# Designing a minibinder against thioredoxin

Our target is thioredoxin from Candidatus Pelagibacterales.

Target sequence: MLIDFTDSDFETKVKNEEVSILQFSAAWCAPCKVLKPIMEKLSDEFKDKANFYYADIDEKAINSASAAAVRGVPTVVVYKKGLEVARKVGGLPEQQMRDFLKENL

Starting binder sequence: GSEEEREAFELITAFYSEVAMPAVRRLLELRRQGKPKKEIRKRIHAEARRAFEALARRYRALPREEKERLMDEAVDEFMEGMLKLYLQ

Predicted complex (target, then binder):
Amino acid sequence: MLIDFTDSDFETKVKNEEVSILQFSAAWCAPCKVLKPIMEKLSDEFKDKANFYYADIDEKAINSASAAAVRGVPTVVVYKKGLEVARKVGGLPEQQMRDFLKENL
Amino acid sequence: GSEEEREAFELITAFYSEVAMPAVRRLLELRRQGKPKKEIRKRIHAEARRAFEALARRYRALPREEKERLMDEAVDEFMEGMLKLYLQ
């Protein structure tokens, strides 16, 4: 399940989690809509390894997107204890996204 | 071919990762300045198309007509989504 992310969740959740996966996206972003169901599927596949979040850069995740220097959407960022360890800019096909996550979980 | 498919995917990705966010931010600034909605639509549309064309020059395997088709589809889809959210 992708958890709807708000900026306060970074301090209260992401900083304390072993692995957090944030999909930074926007409602006007067509590739984000393609990626979202892929990330929902992967969130179930890796539910015991990471918490997955959907972070709308125009809504409740404005500050977190700025802090992460998100310049484009979609951008998937992997955090460990609130520290960025990897990112992918742009969408990926499901298998490539799975491989990216496996390499960083 | 598969090289054309890969470049089409990368070009669309680049549009949303390099052009779309700045275009949205500029739209919002023009709106704050009180510009008419029709003027904002026209200016952002032209800007997005020009920026797409500049990006497309990086992609040598794509034929010109395919780049133009991708531009029409991507820019129109982006504009429709943006207008629905910000320039109703």
């Amino acid at each position: 399940m992708l958890i709807d992310f708000t900026d306060s969740d970074f301090e209260t959740k992401v900083k304390n989690e072993e692995v957090s996966i944030l999909q930074f996206s926007a409602a006007w972003c067509a590739p984000c809509k393609v990626l979202k169901p892929i990330m929902e599927k992967l969130s179930d596949e890796f539910k015991d390894k990471a918490n997955f979040y959907y972070a709308d850069i125009d809504e409740k995740a404005i500050n977190s997107a700025s802090a992460a220097a998100v310049r484009g959407v979609p951008t998937v960022v992997v955090y460990k204890k609130g520290l960025e360890v990897a990112r992918k800019v742009g969408g990926l096909p499901e298998q490539q996204m799975r491989d990216f996550l496996k390499e960083n979980l | 071919g598969s090289e054309e498919e890969r470049e089409a995917f990368e070009l669309i990705t680049a549009f949303y990762s390099e052009v779309a966010m700045p275009a949205v931010r500029r739209l919002l600034e023009l709106r704050r300045q009180g510009k008419p909605k029709k003027e904002i639509r026209k200016r952002i549309h032209a800007e997005a198309r020009r920026a797409f064309e500049a990006l497309a020059r990086r992609y040598r395997a794509l034929p010109r007509e395919e780049k133009e088709r991708l531009m029409d589809e991507a820019v129109d889809e982006f504009m429709e989504g943006m207008l629905k959210l910000y320039l109703q």

The structures we will look at are all computed, and every effect on binding is a judgement drawn from those predicted interfaces, with nothing measured at the bench.

## Trial 1: Met21 and Gly81

We begin by giving the binder tryptophan in place of Met21 and leucine in place of Gly81. The result is predicted to bind far worse.

Met21, on the binder's first helix, lies against the target's Trp28, Ile57 and the loop from Val70 to Val73. Gly81, on the third helix, only grazes that same Trp28. After the mutations, the binder cannot be placed on the target with confidence. A rigid indole may not fit where a flexible methionine does, or leucine may crowd the space glycine leaves open. We cannot tell which, and we keep the starting design.

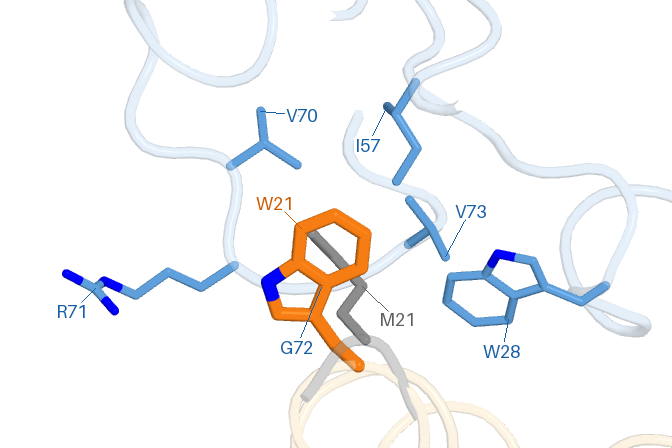
Tryptophan in place of Met21, with the old side chain in gray, the new one in orange, and the target's Trp28, Ile57 and Val70 to Val73 in blue. Here and below, any dashes link polar atoms that lie close in one sampled model; the text follows the consensus of the predictions, so the two can differ.

## Trial 2: Tyr16 and Val24

Now take histidine in place of Tyr16 and tryptophan in place of Val24, both on the first helix. Together they are predicted to be harmless, with computed binding about level.

Histidine does what tyrosine did: it rests against the target's Trp28, Cys29 and Pro31, while its backbone hydrogen-bonds to the backbone of Val73. Val24 touched only the target's Trp28, whereas tryptophan also reaches Ile57 and Ile62 and hydrogen-bonds to Asp58. Elsewhere, contacts are traded. For example, the binder's Glu77 gains a salt bridge to the target's Lys33, but Met21 loses touch with Trp28. Gains and losses may simply cancel, and neither mutation is carried forward.

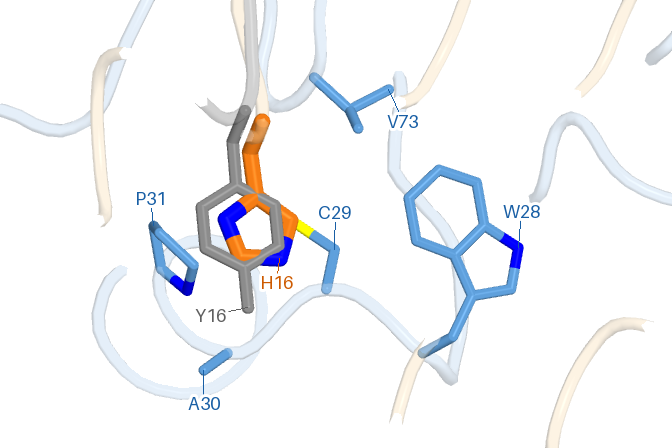
Histidine in place of Tyr16, beside the target's Trp28, Cys29, Ala30, Pro31 and Val73.

## Trial 3: Tyr16

What about glutamate in place of Tyr16, on its own? Computed binding goes down sharply.

Tyrosine's contacts with the target's Trp28, Cys29, Pro31 and Val73 give way to an uncertain binding mode. Glutamate has the same backbone atoms to offer Val73, so the side chain evidently matters. It probably covers this largely nonpolar patch poorly, and burying its charge would be costly. Tyrosine stays.

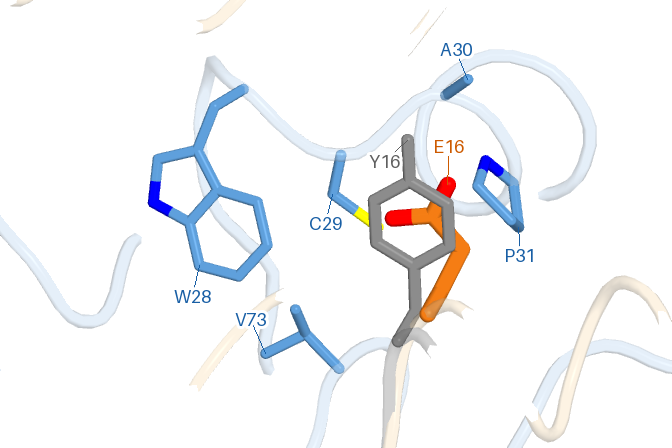
Glutamate in place of Tyr16, with the target's Trp28 to Pro31 and Val73.

## Trial 4: Thr13 and Tyr16

Here we have methionine in place of Thr13 and glutamine in place of Tyr16. The predicted effect is strongly negative.

Thr13 sits one helical turn from Tyr16 and leans on the target's Gly90. With both replaced, no reliable complex emerges. Glutamine is uncharged, but it lacks a ring to lay against the target's Trp28 and Pro31, and methionine may be too long for a spot so near the target's backbone. Either could be responsible, and we leave both behind.

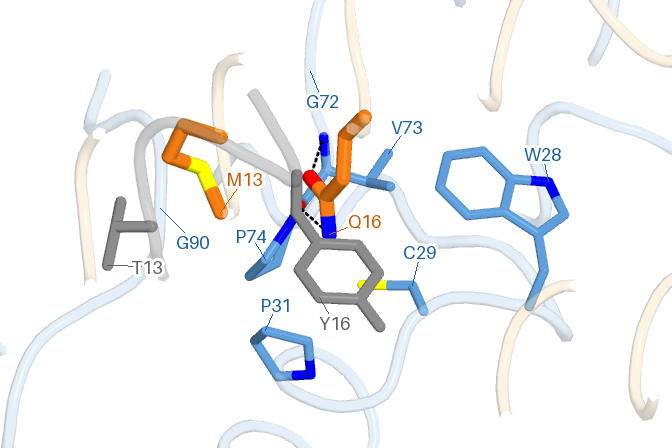
Glutamine in place of Tyr16 and methionine in place of Thr13, near the target's Trp28, Pro31, Val73 and Gly90.

## Trial 5: Thr13 and Tyr16

At the same positions, we try tyrosine in place of Thr13 and methionine in place of Tyr16. This combination is computed to be unfavorable.

Again the model cannot settle on a placement, so we have no new contacts to compare with the old ones at the target's Gly90 and Trp28. Methionine is hydrophobic, which suggests either that position 16 needs the right shape as well, or that tyrosine is too bulky at 13. The starting sequence remains the best design so far.

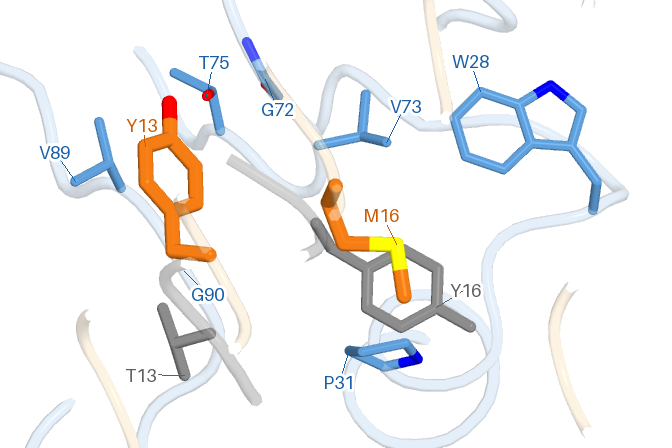
Methionine in place of Tyr16 and tyrosine in place of Thr13, among the target's Trp28, Pro31, Val73, Val89 and Gly90.

## Trial 6: Val24 and Met82

Next come alanine in place of Val24 and arginine in place of Met82. The pair is predicted to be very harmful.

These residues approach the target's Trp28 from different helices, Val24 making steady contact and Met82 just brushing it. The variant has no dependable bound structure. Alanine takes nonpolar surface away from the indole and arginine brings a charge beside it, so both plausibly spoil its surroundings. We keep neither.

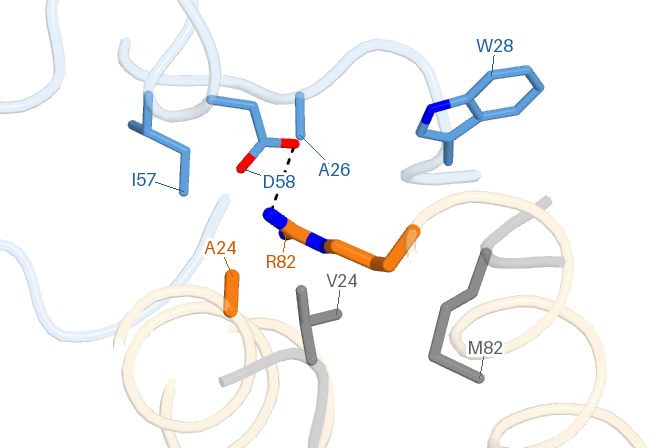
Arginine in place of Met82 and alanine in place of Val24, around the target's Ala26, Trp28, Ile57 and Asp58.

## Trial 7: Met21 and Glu77

With alanine in place of Met21 and leucine in place of Glu77, computed binding drops a long way.

Methionine spanned the target's surface from Trp28 and Ile57 to the Val70 loop, while Glu77, on the third helix, touched the target's Ala30. Now the binder's position is uncertain. A lone methyl group could hardly cover what methionine did, which makes alanine the natural suspect, though leucine may contribute. Both are set aside.

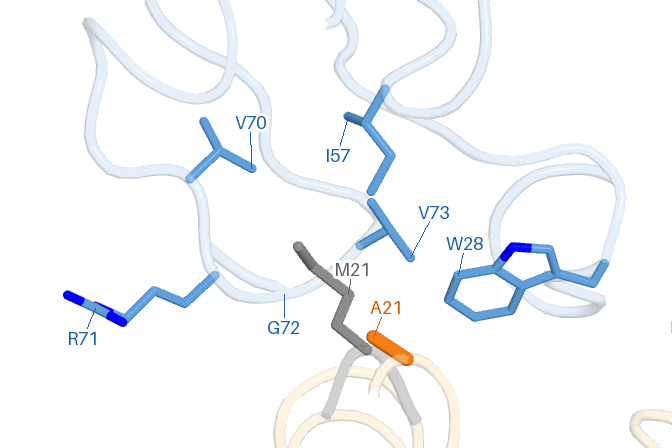
Alanine in place of Met21, facing the target's Trp28, Ile57 and Val70 to Val73.

## Trial 8: Thr13

Consider asparagine in place of Thr13. This mutation is predicted to be helpful.

Asparagine keeps threonine's contact with the target's Gly90 and adds a hydrogen bond to the backbone of Gly91. Glycines leave their backbone exposed, and a short amide side chain is well suited to pairing with it, which likely explains the gain. Nearby, the binder's Tyr16 also picks up the target's Ala30. We carry Asn13 forward in the best design so far.

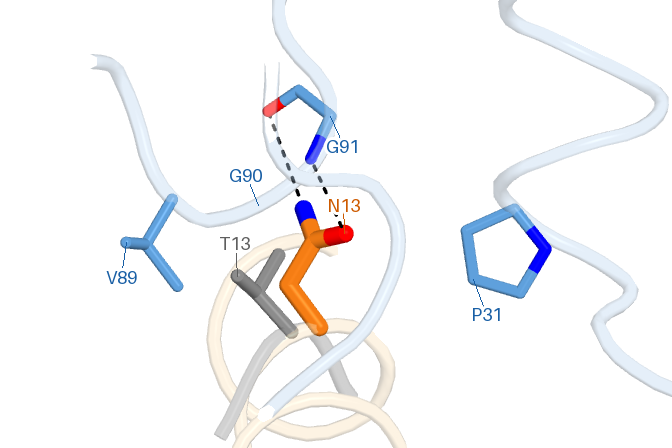
Asparagine in place of Thr13, next to the target's Pro31, Val89, Gly90 and Gly91.

## Trial 9: Asn13 and Met21

From there, we try aspartate in place of Asn13 and glycine in place of Met21. This design is predicted to bind much worse.

We can no longer trust any arrangement of the two proteins. Aspartate resembles asparagine in shape, but its charged side chain cannot donate a hydrogen bond, which might matter at the target's Gly91. Glycine removes the whole side chain that met the target's Trp28, Ile57 and Val70 to Gly72. This trial cannot separate the two effects, and Asn13 and Met21 remain.

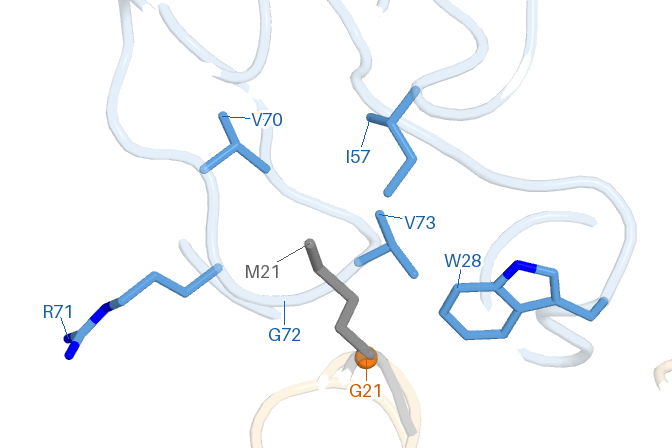
Glycine in place of Met21, opposite the target's Trp28, Ile57 and Val70 to Val73.

## Trial 10: Met21

Now we take glycine in place of Met21 alone. It is computed to be highly unfavorable.

Even with Asn13 intact, the binder finds no convincing seat. So this mutation is enough to produce a loss like the previous one, and aspartate's own effect remains unknown. Glycine presumably leaves a gap between the target's Trp28 and its Val70 loop, and it may loosen the binder's helix too. We hold on to methionine.

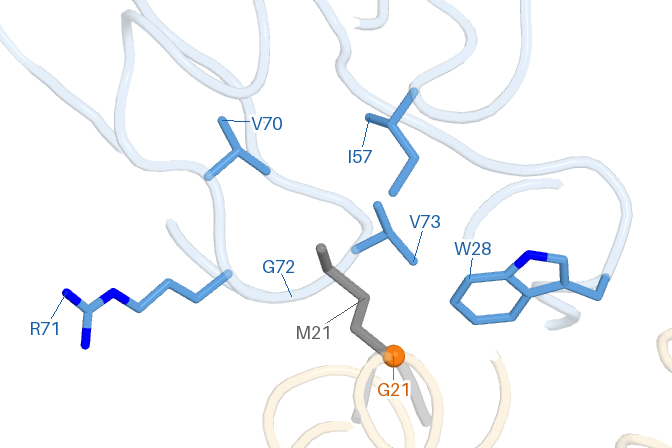
Glycine in place of Met21 as a single mutation, with the target's Trp28, Ile57 and Val70 to Val73.

## Trial 11: Arg25 and Phe78

The mutations here are valine in place of Arg25 and glutamine in place of Phe78. Their predicted effect is negative, and large.

Arg25, on the first helix, has no consistent partner on the target, whereas Phe78, on the third, presses against the target's Trp28. The mutated binder has no well-defined docking position. Trading an aromatic neighbor of that tryptophan for a polar amide seems the likelier cause, although valine could also disturb the first helix. The best design so far is unchanged.

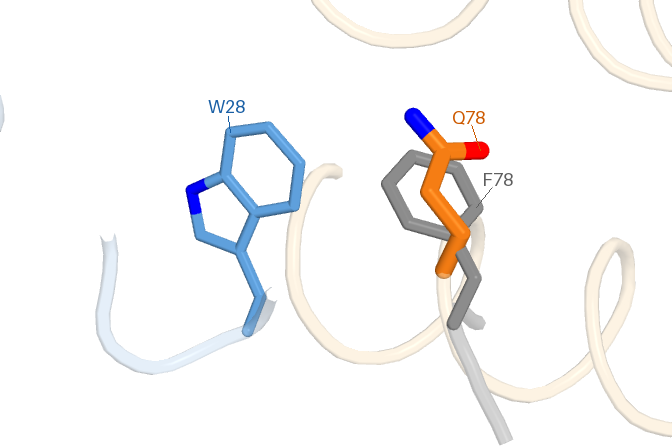
Glutamine in place of Phe78, beside the target's Trp28.

## Trial 12: Asn13 and Gly81

Suppose we put serine in place of Asn13 and lysine in place of Gly81. Computed binding stays about the same.

Serine preserves the hydrogen bond to the backbone of the target's Gly91, though it gives up the contact with Gly90. Lysine lies along the target's Trp28, which glycine hardly reached, but brings its positive charge close to the target's Lys33. Added contact may be offsetting repulsion. We learn that position 81 can accept a long side chain, at least in this pairing, but we adopt neither mutation.

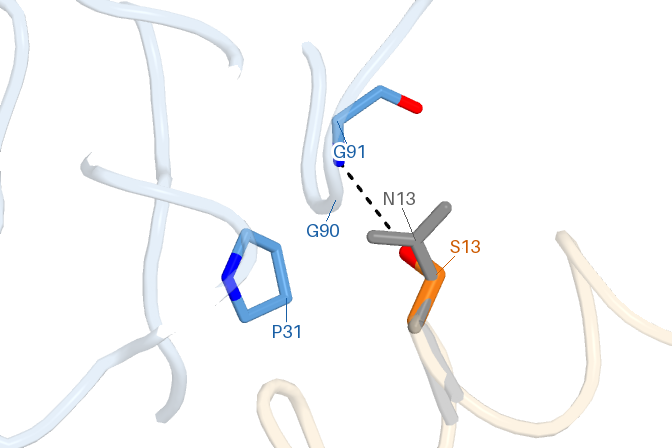
Serine in place of Asn13, near the target's Pro31, Gly90 and Gly91.

## Trial 13: Tyr16

We return to the first helix with lysine in place of Tyr16. This single mutation is predicted to be severely harmful.

Tyrosine covered the target from Trp28 through Pro31, with the backbone hydrogen bond to Val73 alongside. With lysine, the model loses confidence in the complex. Both charges have now fared badly here, as have the pairs containing glutamine or methionine, while histidine was tolerated. The simplest reading is that this patch prefers a flat ring. We retain tyrosine.

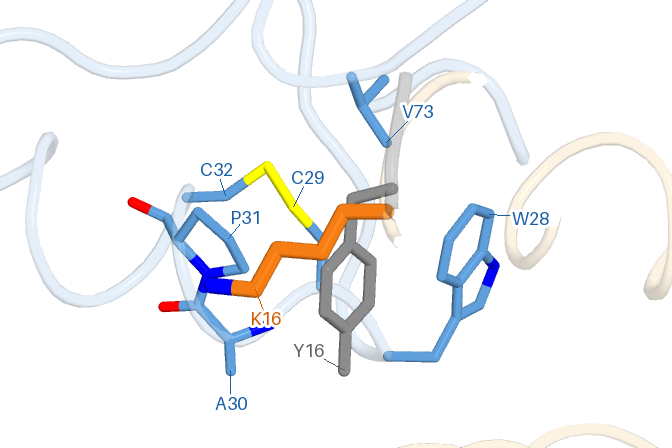
Lysine in place of Tyr16, with the variant laid onto the earlier design's pose beside the target's Trp28 to Cys32 and Val73.

## Trial 14: Ser17 and Ala54

Next we have threonine in place of Ser17 and glutamate in place of Ala54. Computed binding goes up.

Ser17, on the first helix, only skimmed the target's Arg71 to Val73 and Val89. Threonine, with its extra methyl group, makes a firm contact with Val89. Position 54, on the second helix, has no steady target contact before or after, so the contacts cannot explain any part it plays.

The neighbors shift too. The binder's Ile12 meets the target's Pro31, Leu85 moves from Ala27 and Trp28 to Asp58, and Tyr86 lets go of Trp28. Threonine offers the more obvious explanation, but we have not tested it alone. Both mutations go forward.

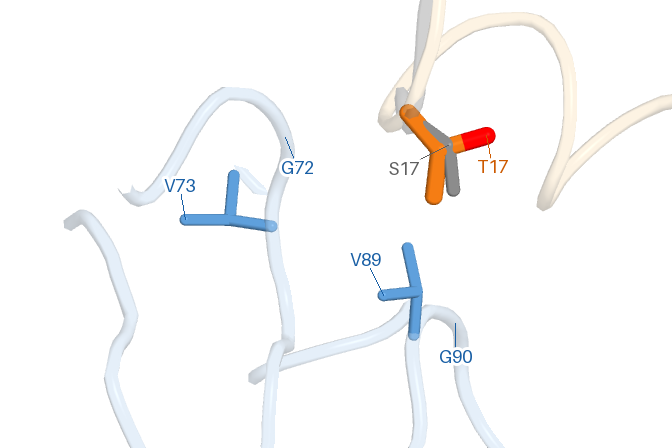
Threonine in place of Ser17, with the target's Gly72, Val73, Val89 and Gly90.

## Trial 15: Tyr16 and Met82

Now put phenylalanine in place of Tyr16 and leucine in place of Met82. The resulting design is predicted to bind better.

Phenylalanine keeps the contacts with the target's Trp28 through Pro31 and the backbone hydrogen bond to Val73, so tyrosine's hydroxyl appears dispensable. Leucine settles against the target's Trp28, which methionine scarcely touched, and the binder's Glu77 regains contact with Ala30. A snugger nonpolar fit around the tryptophan is a reasonable inference, though we cannot divide the credit. Both join the best design so far.

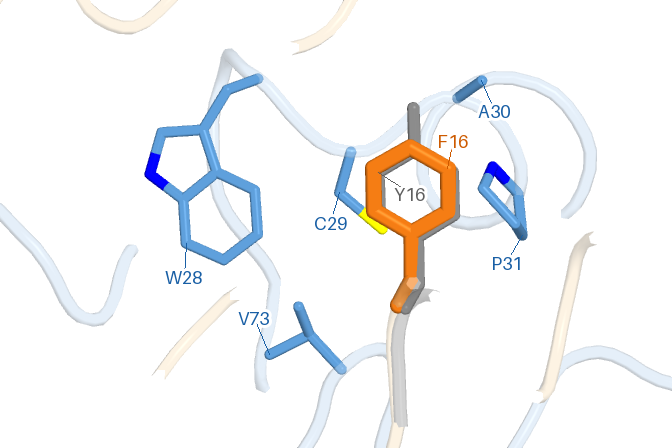
Phenylalanine in place of Tyr16, against the target's Trp28 to Pro31 and Val73.

## Trial 16: Leu82

Take phenylalanine in place of Leu82. The predicted effect is markedly negative.

Leucine sat firmly against the target's Trp28, yet the larger phenylalanine makes only glancing contact. Perhaps the rigid ring cannot fit the space that a compact, branched side chain fills, and disturbs the helices around it. The weakened contact alone hardly explains so large a drop. Leucine stays.

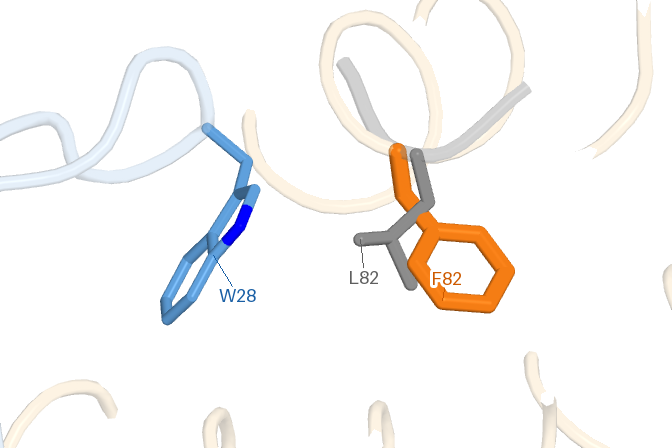
Phenylalanine in place of Leu82, next to the target's Trp28.

## What this target wants from a binder

The best design overall comes from trial 15 and carries Asn13, Phe16, Thr17, Glu54 and Leu82. Its interface is modelled with confidence, and it is predicted to bind far better than the starting design.

Final binder sequence: GSEEEREAFELINAFFTEVAMPAVRRLLELRRQGKPKKEIRKRIHAEARRAFEELARRYRALPREEKERLMDEAVDEFMEGLLKLYLQ

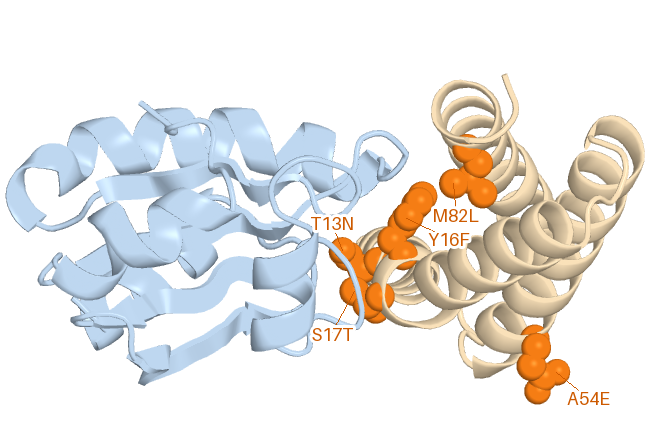
The whole final complex, with the target in pale blue, the binder in pale orange and the side chains that differ from the start as orange spheres.

Above all, the predictions favor a close nonpolar fit around the target's Trp28, supplied by the binder's Phe16, Ala20, Met21, Val24, Phe78 and Leu82. They favor a ring at position 16, covering the target's Trp28 through Pro31 while the backbone pairs with Val73. At 21 they favor methionine, reaching across to Ile57 and the Val70 loop, and at 82 a compact leucine.

Along the target's Val89 to Pro93, they favor a small polar residue at binder position 13 that can hydrogen-bond to the Gly91 backbone, with Thr17 against Val89 and Phe9 over Gly91 to Pro93. At the edges of the final model, the binder's Glu77 forms a salt bridge with the target's Lys33, and Tyr86 hydrogen-bonds to Asp58.

The clearest things to avoid, each predicted to be harmful on its own, are glutamate or lysine at 16, glycine at 21 and phenylalanine at 82. The paired mutations suggest, less firmly, that we should also be wary of bulky residues at 13, alanine or tryptophan at 21, and shrinking Val24 or putting polar side chains at 78 and 82.